Interviewer: An asparagine on a loop of our target, a YmaF family protein from Sporomusaceae, meets an antibody Fv through both backbone and side chain.

The target's sequence is: MFMKEEDRKGPVMDERDTCRELVHVHIYQTITQVADGHNHSILGVSAPARMTNGTHVHCLKGRTSFVEGHWHAYDVYTGPAVSMGDGTHIHYYNGTTSEVEDHEHDFSGATNVAPDIIRAQVKNNLPREDEE

The starting antibody is: VH: EVQLQQSGPELVQPGASVKISCKTSGYTFTDDDMHWVKQSHGKSLEWIGGIDPDDGETSYKQSFKDKATLTVDKSSSTAYMELNSLTSEDSAVYYCATNNLKYWGQGTLVTVSA VL: DILLTQSPAILSVSPGERVSFSCRASQSVYPFLHWFQQRINGSPRLLIEYASKSVSGIPSRFSGSGSGTDFTLTINSVESEDIADYYCQQGFSLKQTFGSGTKLEIK

The predicted pose of the binder on its target:
């Protein structure tokens, strides 16, 4: 007598391709460098991946925090994906805000992790030092 | 084995155009961007631009936007670069390269007659 | 655009010596800095990727170090076949850039 395994293959058993392409984003947070005696906070959610050069990047676009009576705009691409070795990755970024009131701010950082996409996993080949 | 085979040397007159081919084999053509690089005699390497073979999207160094046109032919796994309005400053060796610049063609010498 | 400054323009060493090549970026490229060798009449050849990662088929005497803005390529014991030009290249930005190169000569 065997236990009936219910059909555990939901929509994947359908011949229909109902899976959306995996669309992922990253949360990012940093503070700008000091300029004109102050800095700003940056917090946002990236655009979806832009596939390039066997990997991908994301657009980071938004407004800084309101400080000293103003905010700045930013609009930059990240660098390529950096594998964390566990099926997730991050992106580093450098940028300069828009000029407002005769100054601008540099900023940099790393995004939070997001899961690898299948095609990006093939292209993310950082060494695996964590396998002792 | 990945191979990038470029078309042969070109000797051209000022004001002409030239189209360089880069035929690929040994990998899936649409998996990686194709890059083009200029090297004038005795000088450094200069990135011209790149093309995504899957959708034809291009990016160019600003100084090459009006000089170079990148295209691909998926059916022959071949990338092309056309250089227009040639001057003596365009005399150089031109390389194609893929897989984040790991694999390079042999180079194509373009000489624009003085 | 990210400027890569290589120094010196020419290195002249004796066989068996240790030699180091410097590359400085105008902004952080994190580990996305790669090193290339170009022998006379040859195409560029990737030596080191991601600042310090070995490339298959490249002799172990080649190594790379650095991160951010300051990067070094080292040949721990120079051989006559190492006579070439050496370039750094950054892949952080969508728009790639190369350094001006360093020529290695053997005394």
């Amino acid at each position: 007598m065997f236990m009936k395994e219910e059909d555990r293959k939901g929509p994947v058993m359908d011949e229909r391709d109902t899976c959306r392409e995996l669309v992922h984003v990253h949360i990012y947070q940093t503070i700008t460098q000091v300029a004109d005696g102050h800095n700003h906070s940056i917090l946002g959610v990236s655009a979806p991946a832009r596939m390039t050069n066997g990997t991908h990047v994301h657009c980071l676009k938004g407004r800084t925090s309101f400080v000293e009576g103003h905010w700045h705009a930013y609009d930059v691409y990240t660098g390529p994906a950096v594998s964390m070795g566990d099926g997730t990755h991050i992106h580093y970024y450098n940028g300069t805000t828009s000029e407002v009131e005769d100054h601008e701010h540099d900023f940099s950082g790393a995004t939070n992790v997001a899961p690898d996409i299948i095609r990006a996993q093939v292209k993310n080949n950082l060494p695996r030092e964590d396998e002792e | 084995e990945v191979q990038l085979q470029q078309s042969g040397p070109e000797l051209v007159q000022p004001g002409a155009s030239v189209k360089i081919s880069c035929k690929t084999s040994g990998y899936t053509f649409t998996d990686d961007d194709m890059h083009w690089v200029k090297q004038s005699h005795g000088k450094s390497l200069e990135w011209i631009g790149g093309i995504d073979p899957d959708d034809g999207e291009t990016s160019y160094k600003q100084s090459f936007k009006d000089k170079a046109t990148l295209t691909v032919d998926k059916s022959s796994s071949t990338a092309y670069m056309e250089l227009n309005s040639l001057t003596s400053e365009d005399s150089a060796v031109y390389y194609c390269a893929t897989n984040n610049l790991k694999y390079w063609g042999q180079g194509t010498l373009v000489t624009v007659s003085a | 655009d990210i400027l890569l400054t290589q120094s010196p323009a020419i290195l002249s060493v004796s066989p068996g010596e240790r030699v180091s090549f410097s590359c400085r970026a105008s902004q952080s490229v994190y580990p996305f800095l790669h090193w290339f060798q170009q022998r006379i009449n040859g195409s560029p050849r990737l030596l080191i990727e991601y600042a310090s990662k070995s490339v298959s088929g490249i002799p172990s005497r080649f190594s790379g170090s650095g991160s951010g803005t300051d990067f070094t390529l080292t040949i721990n014991s120079v051989e006559s076949e190492d006579i070439a030009d050496y370039y750094c290249q950054q892949g952080f930005s969508l728009k790639q850039t190369f350094g001006s190169g360093t020529k290695l000569e053997i005394k």

Designer: That is target Asn53, numbering sequentially along each chain, as we also do for the antibody's VH and VL. Every structure and outcome here comes from prediction rather than measurement.

Interviewer: Does the VL Leu94Gly mutant hold on to the target more tightly?

Designer: Seemingly not; its predicted grip loosens greatly. In CDR-L3, the leucine rests against target Thr52, Val57 and Tyr77. Glycine leaves no side chain to cover that patch, which may be why no reliable pose emerges.

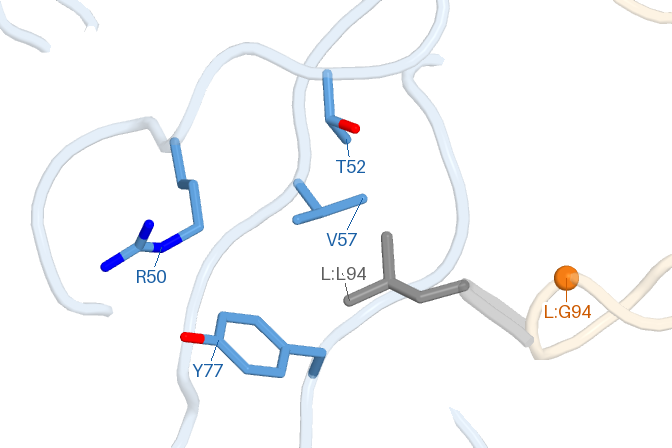
VL Leu94Gly, with the old side chain in gray, the new residue in orange, and target Arg50, Thr52, Val57 and Tyr77 in blue. Only one of the repeated predictions is pictured each time, with dashes for its possible hydrogen bonds; a bond that most other predictions lack is treated as absent in the text.

Interviewer: Is VL Leu94Met a tighter or a looser binder than the best design so far?

Designer: Far looser, by prediction, and its placement is uncertain. Methionine is still hydrophobic, so the patch may need leucine's compact, branched shape.

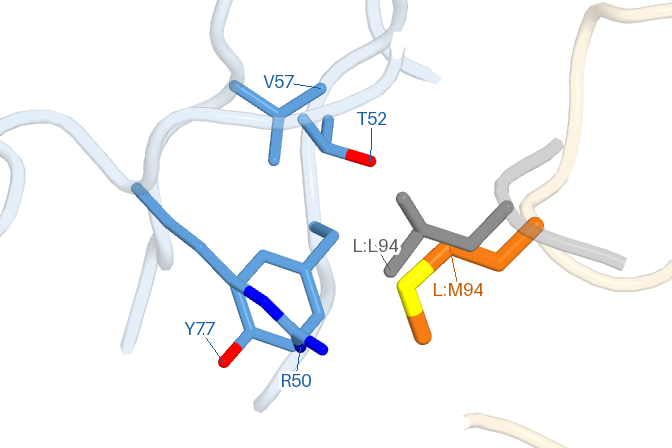
VL Leu94Met laid onto the earlier pose, beside target Thr52, Val57 and Tyr77.

Interviewer: If the design acquires VH Asp33Ile, which way does binding move?

Designer: Sharply downward, the prediction says. This CDR-H1 aspartate hydrogen-bonds to target Thr52 and the backbone of Asn53. Isoleucine's side chain can do neither, a likely reason the complex becomes uncertain.

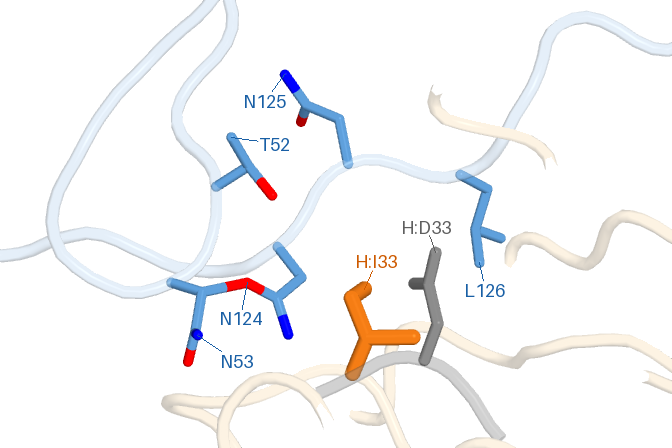
VH Asp33Ile with target Thr52, Asn53 and Asn124 to Leu126.

Interviewer: True or false: VH Asp33Asn strengthens binding.

Designer: False; predicted binding gets much weaker, with no dependable pose. Asparagine keeps the size but swaps a charged acceptor for a neutral amide, suggesting those hydrogen bonds need the carboxylate.

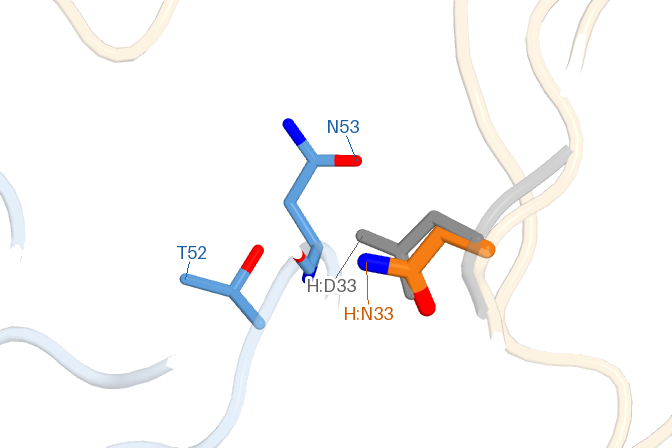
VH Asp33Asn laid onto the earlier pose, beside target Thr52 and Asn53.

Interviewer: Would ordering VL Gly91Asp + Leu94Tyr give me a better binder?

Designer: No, a far worse one is expected, without a clear docking arrangement. The glycine only grazes target Pro80, and aspartate adds charge there, while tyrosine may crowd the leucine's patch. Either edit could be responsible.

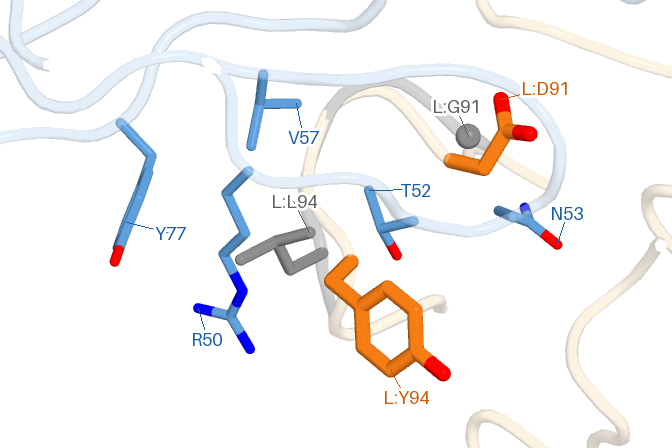
VL Gly91Asp + Leu94Tyr on the earlier pose, with target Thr52, Asn53, Val57 and Tyr77.

Interviewer: Is VL Phe92Trp an upgrade or a downgrade?

Designer: A large predicted downgrade. This CDR-L3 phenylalanine lies against target Gly79, Tyr92, Tyr93 and Asn94. The mutant cannot be placed reliably, perhaps because the larger indole does not fit there.

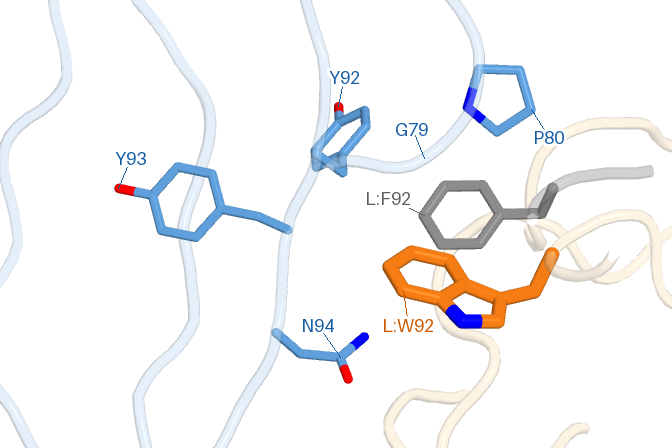
VL Phe92Trp with target Gly79, Tyr92, Tyr93 and Asn94.

Interviewer: Does VL Lys53Val hold on more tightly?

Designer: Seemingly not; its modelled grip loosens greatly and the pose becomes doubtful. This CDR-L2 lysine only brushes target Asn125, so the contacts don't explain the drop.

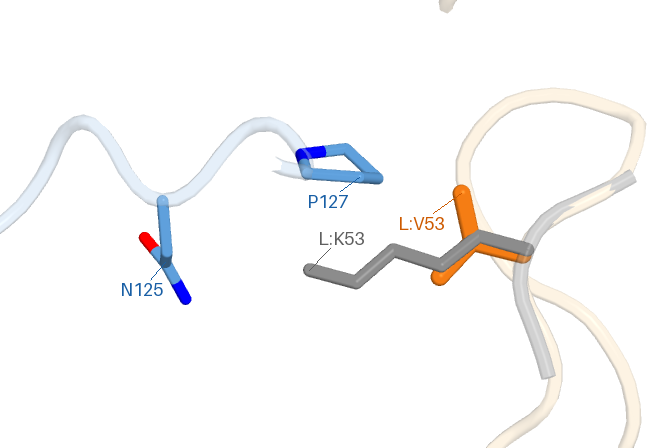
VL Lys53Val on the earlier pose, with target Asn125 and Pro127.

Interviewer: Is VL Tyr30Trp + Phe92Tyr tighter or looser?

Designer: Much looser in the prediction, with no settled pose. The CDR-L1 tyrosine leans on target Tyr92 and hydrogen-bonds to Asn94 and the Tyr93 backbone. VL Phe92 shares that strand, so enlarging either ring may disturb the fit.

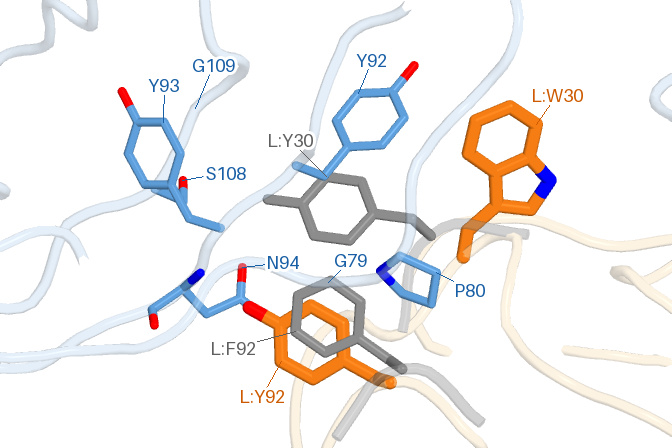
VL Tyr30Trp + Phe92Tyr on the earlier pose, with target Tyr92, Tyr93 and Asn94.

Interviewer: Suppose the design acquires VH Asp33His. Where does binding go?

Designer: Steeply downward, as computed, and the pose is again unreliable. Hydrophobic, amide and now imidazole replacements all lose, strengthening the case for a small acid beside target Thr52 and Asn53.

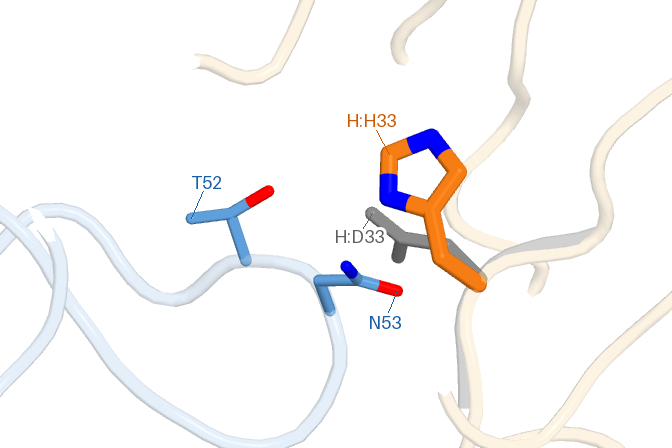
VH Asp33His on the earlier pose, with target Thr52 and Asn53.

Interviewer: True or false: VL Ser28Val + Phe32Trp strengthens binding.

Designer: False; modelled binding is far weaker, with no trustworthy pose. In CDR-L1, the serine bonds to target Asn94 through its backbone, which valine could also do. The phenylalanine covers target Pro80 and Val82, where tryptophan may be too bulky, but neither edit is isolated.

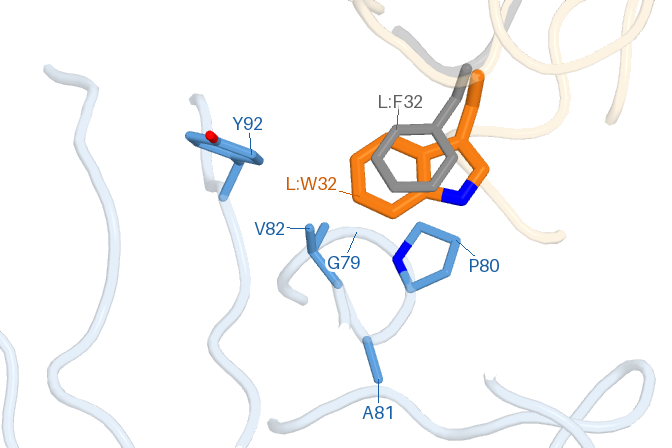
VL Phe32Trp on the earlier pose, with target Pro80, Val82 and Tyr92.

Interviewer: Would ordering VH His35Arg give me a better binder?

Designer: No, a much worse one is predicted. This CDR-H1 histidine hydrogen-bonds to target Asn53. Long, charged arginine probably cannot reproduce that geometry, and no convincing complex emerges.

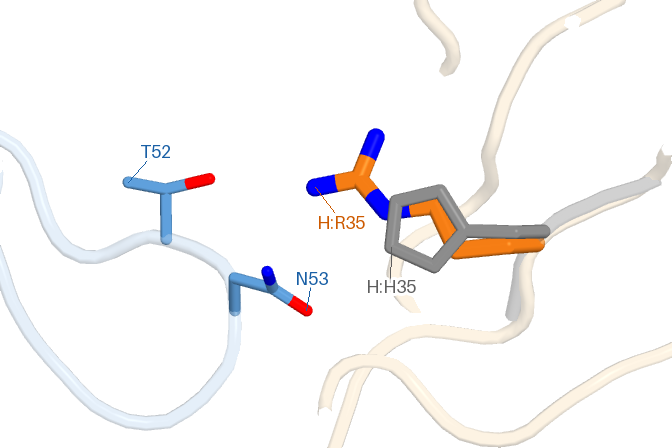
VH His35Arg on the earlier pose, with target Thr52 and Asn53.

Interviewer: Is VH Asp52Trp an upgrade or a downgrade?

Designer: A predicted upgrade, and it replaces the start as the best design so far. The CDR-H2 aspartate hardly reaches target Met51. Tryptophan hydrogen-bonds to that residue's backbone and lies against target Arg50 and Tyr77, plausibly filling unused space.

The pose shifts too. VH Asp31 gains a salt bridge to target Arg119, and VH Asp32 engages target Thr52 and Asn53. Meanwhile VH Asp33 loses its packing against target Asn53, and VL Gln27 and Tyr30 each lose a hydrogen bond.

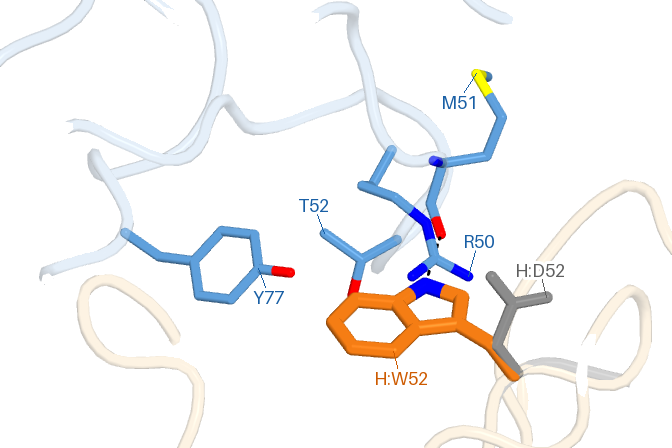
VH Asp52Trp, the old binder laid onto the new pose, with target Arg50, Met51 and Tyr77.

Interviewer: Does adding VH Asp32Glu + Glu57Met tighten the hold?

Designer: Seemingly not; the predicted grip loosens greatly. The aspartate bonds to the backbone of target Asn53 and Gly54, which the longer glutamate only skims. Methionine still touches target Arg50 but gives up the salt bridge to it and a hydrogen bond to target Tyr77. The pose moves, and VH Asp31 and Asp54 lose salt bridges too, so the cause could be shared.

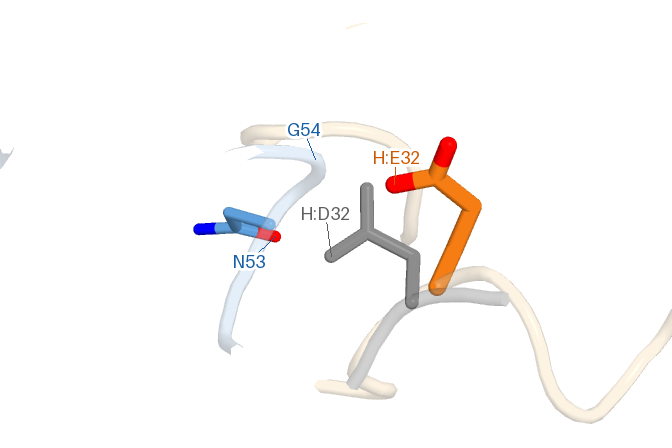
VH Asp32Glu, the old binder laid onto the new pose, with target Asn53 and Gly54.

Interviewer: Relative to the best design so far, is VH Asn100Tyr + VL Lys53Gln tighter or looser?

Designer: Looser, by prediction. In CDR-H3, tyrosine sits against target Asn53 as the asparagine does. The lysine bonds to the backbone of target Asn124 in this pose, whereas glutamine finds no lasting partner. That loss may contribute, as may the loss of VH Asp31's salt bridge.

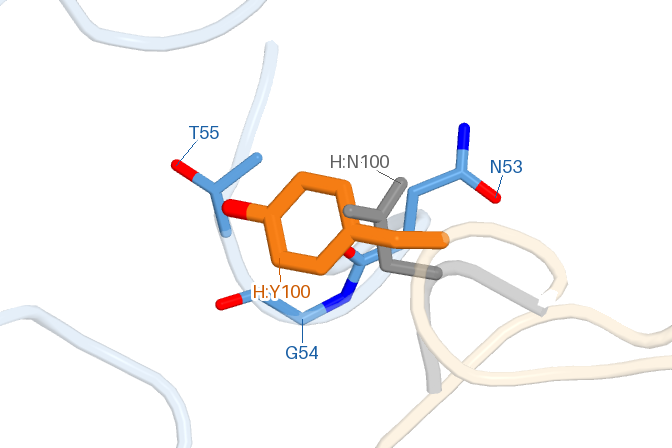
VH Asn100Tyr with target Asn53, Gly54 and Thr55.

Interviewer: If the best design so far acquires VL Pro31Phe, which way does binding move?

Designer: Upward, the prediction says, so the edit stays. The CDR-L1 proline scarcely meets target Pro127, while phenylalanine nestles against target Val82, Pro127, Arg128 and Glu129, probably burying more surface. The pose shifts, restoring the contacts lost with VH Asp52Trp and undoing the gains at VH Asp31 and Asp32.

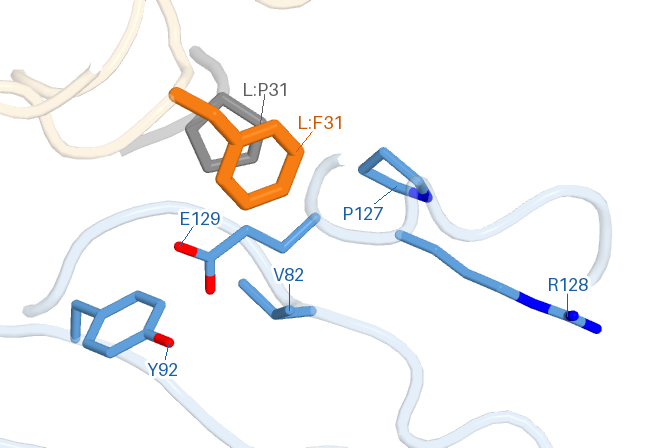
VL Pro31Phe with target Val82, Pro127, Arg128 and Glu129.

Interviewer: True or false: VH Trp52Asn + Asn99Val strengthens binding.

Designer: True, predicted binding improves, and both edits carry forward. By now the tryptophan only leans on target Met51, whereas asparagine hydrogen-bonds to its backbone. VH position 99, in CDR-H3, has no stable target contact either way, though valine might shape the loop. Neither edit can take sole credit, and the gain comes despite VH Glu57 losing its salt bridge to target Arg50.

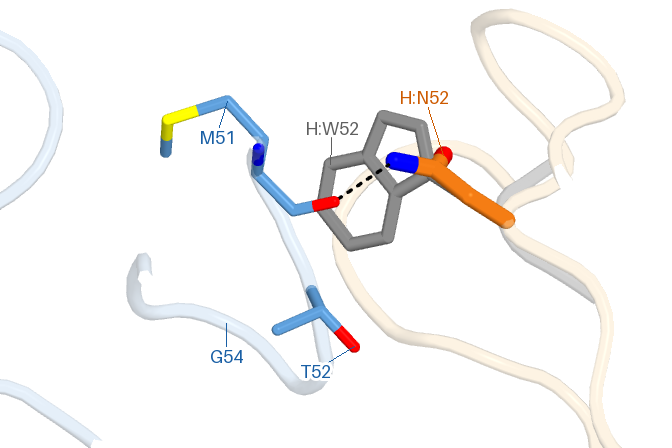
VH Trp52Asn with target Met51, Thr52 and Gly54.

Interviewer: Would ordering VL Tyr30Leu give me a better binder than I have now?

Designer: No, a far worse one is expected. Leucine still touches target Tyr92 but loses the hydrogen bonds to Asn94 and the Tyr93 backbone. VL Gln27 and Phe92 also let go of target Asn94, suggesting that the tyrosine's ring and hydroxyl organize this corner.

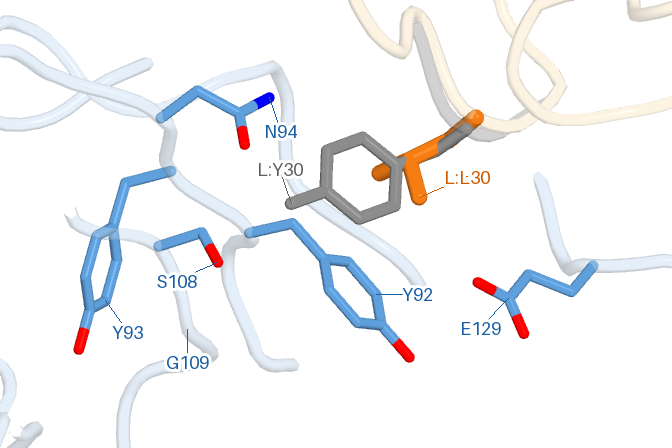
VL Tyr30Leu with target Tyr92, Tyr93 and Asn94.

Interviewer: Which design is best overall?

Designer: The one carrying VH Asp52Asn + VH Asn99Val + VL Pro31Phe. It is predicted to bind far better than the start, with a confidently modelled interface.

Its sequence is: VH: EVQLQQSGPELVQPGASVKISCKTSGYTFTDDDMHWVKQSHGKSLEWIGGINPDDGETSYKQSFKDKATLTVDKSSSTAYMELNSLTSEDSAVYYCATVNLKYWGQGTLVTVSA VL: DILLTQSPAILSVSPGERVSFSCRASQSVYFFLHWFQQRINGSPRLLIEYASKSVSGIPSRFSGSGSGTDFTLTINSVESEDIADYYCQQGFSLKQTFGSGTKLEIK

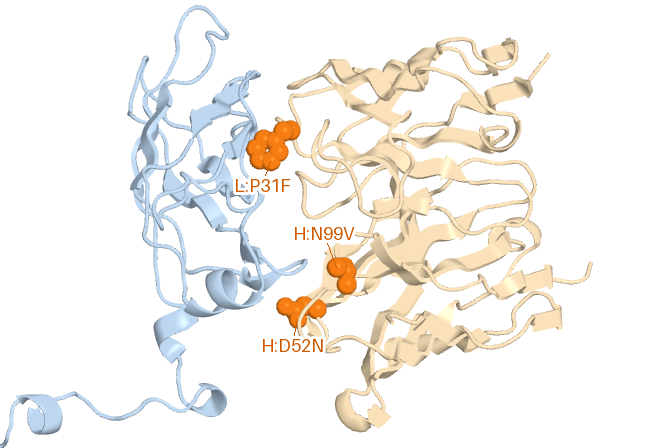
The final complex, with the target pale blue, the binder pale orange and side chains that differ from the start as orange spheres.

Interviewer: What does this target want from a binder?

Designer: Around target Met51 to Gly54, the predictions favor short polar partners: aspartate at VH 33, histidine at VH 35, probably aspartate at VH 32, and a side chain at VH 52 that can bond to the target backbone.

From VL, they favor well-fitted hydrophobic and aromatic groups. That means leucine at 94 against target Val57 and Tyr77, phenylalanine at 92 and tyrosine at 30 along target Tyr92 to Asn94, and phenylalanine at 31, and probably 32, around target Val82.

They argue against enlarging rings that already fit, reshaping VL Leu94, removing the charge of VH Asp33, or assuming that a lightly touching residue such as VL Lys53 is free to change.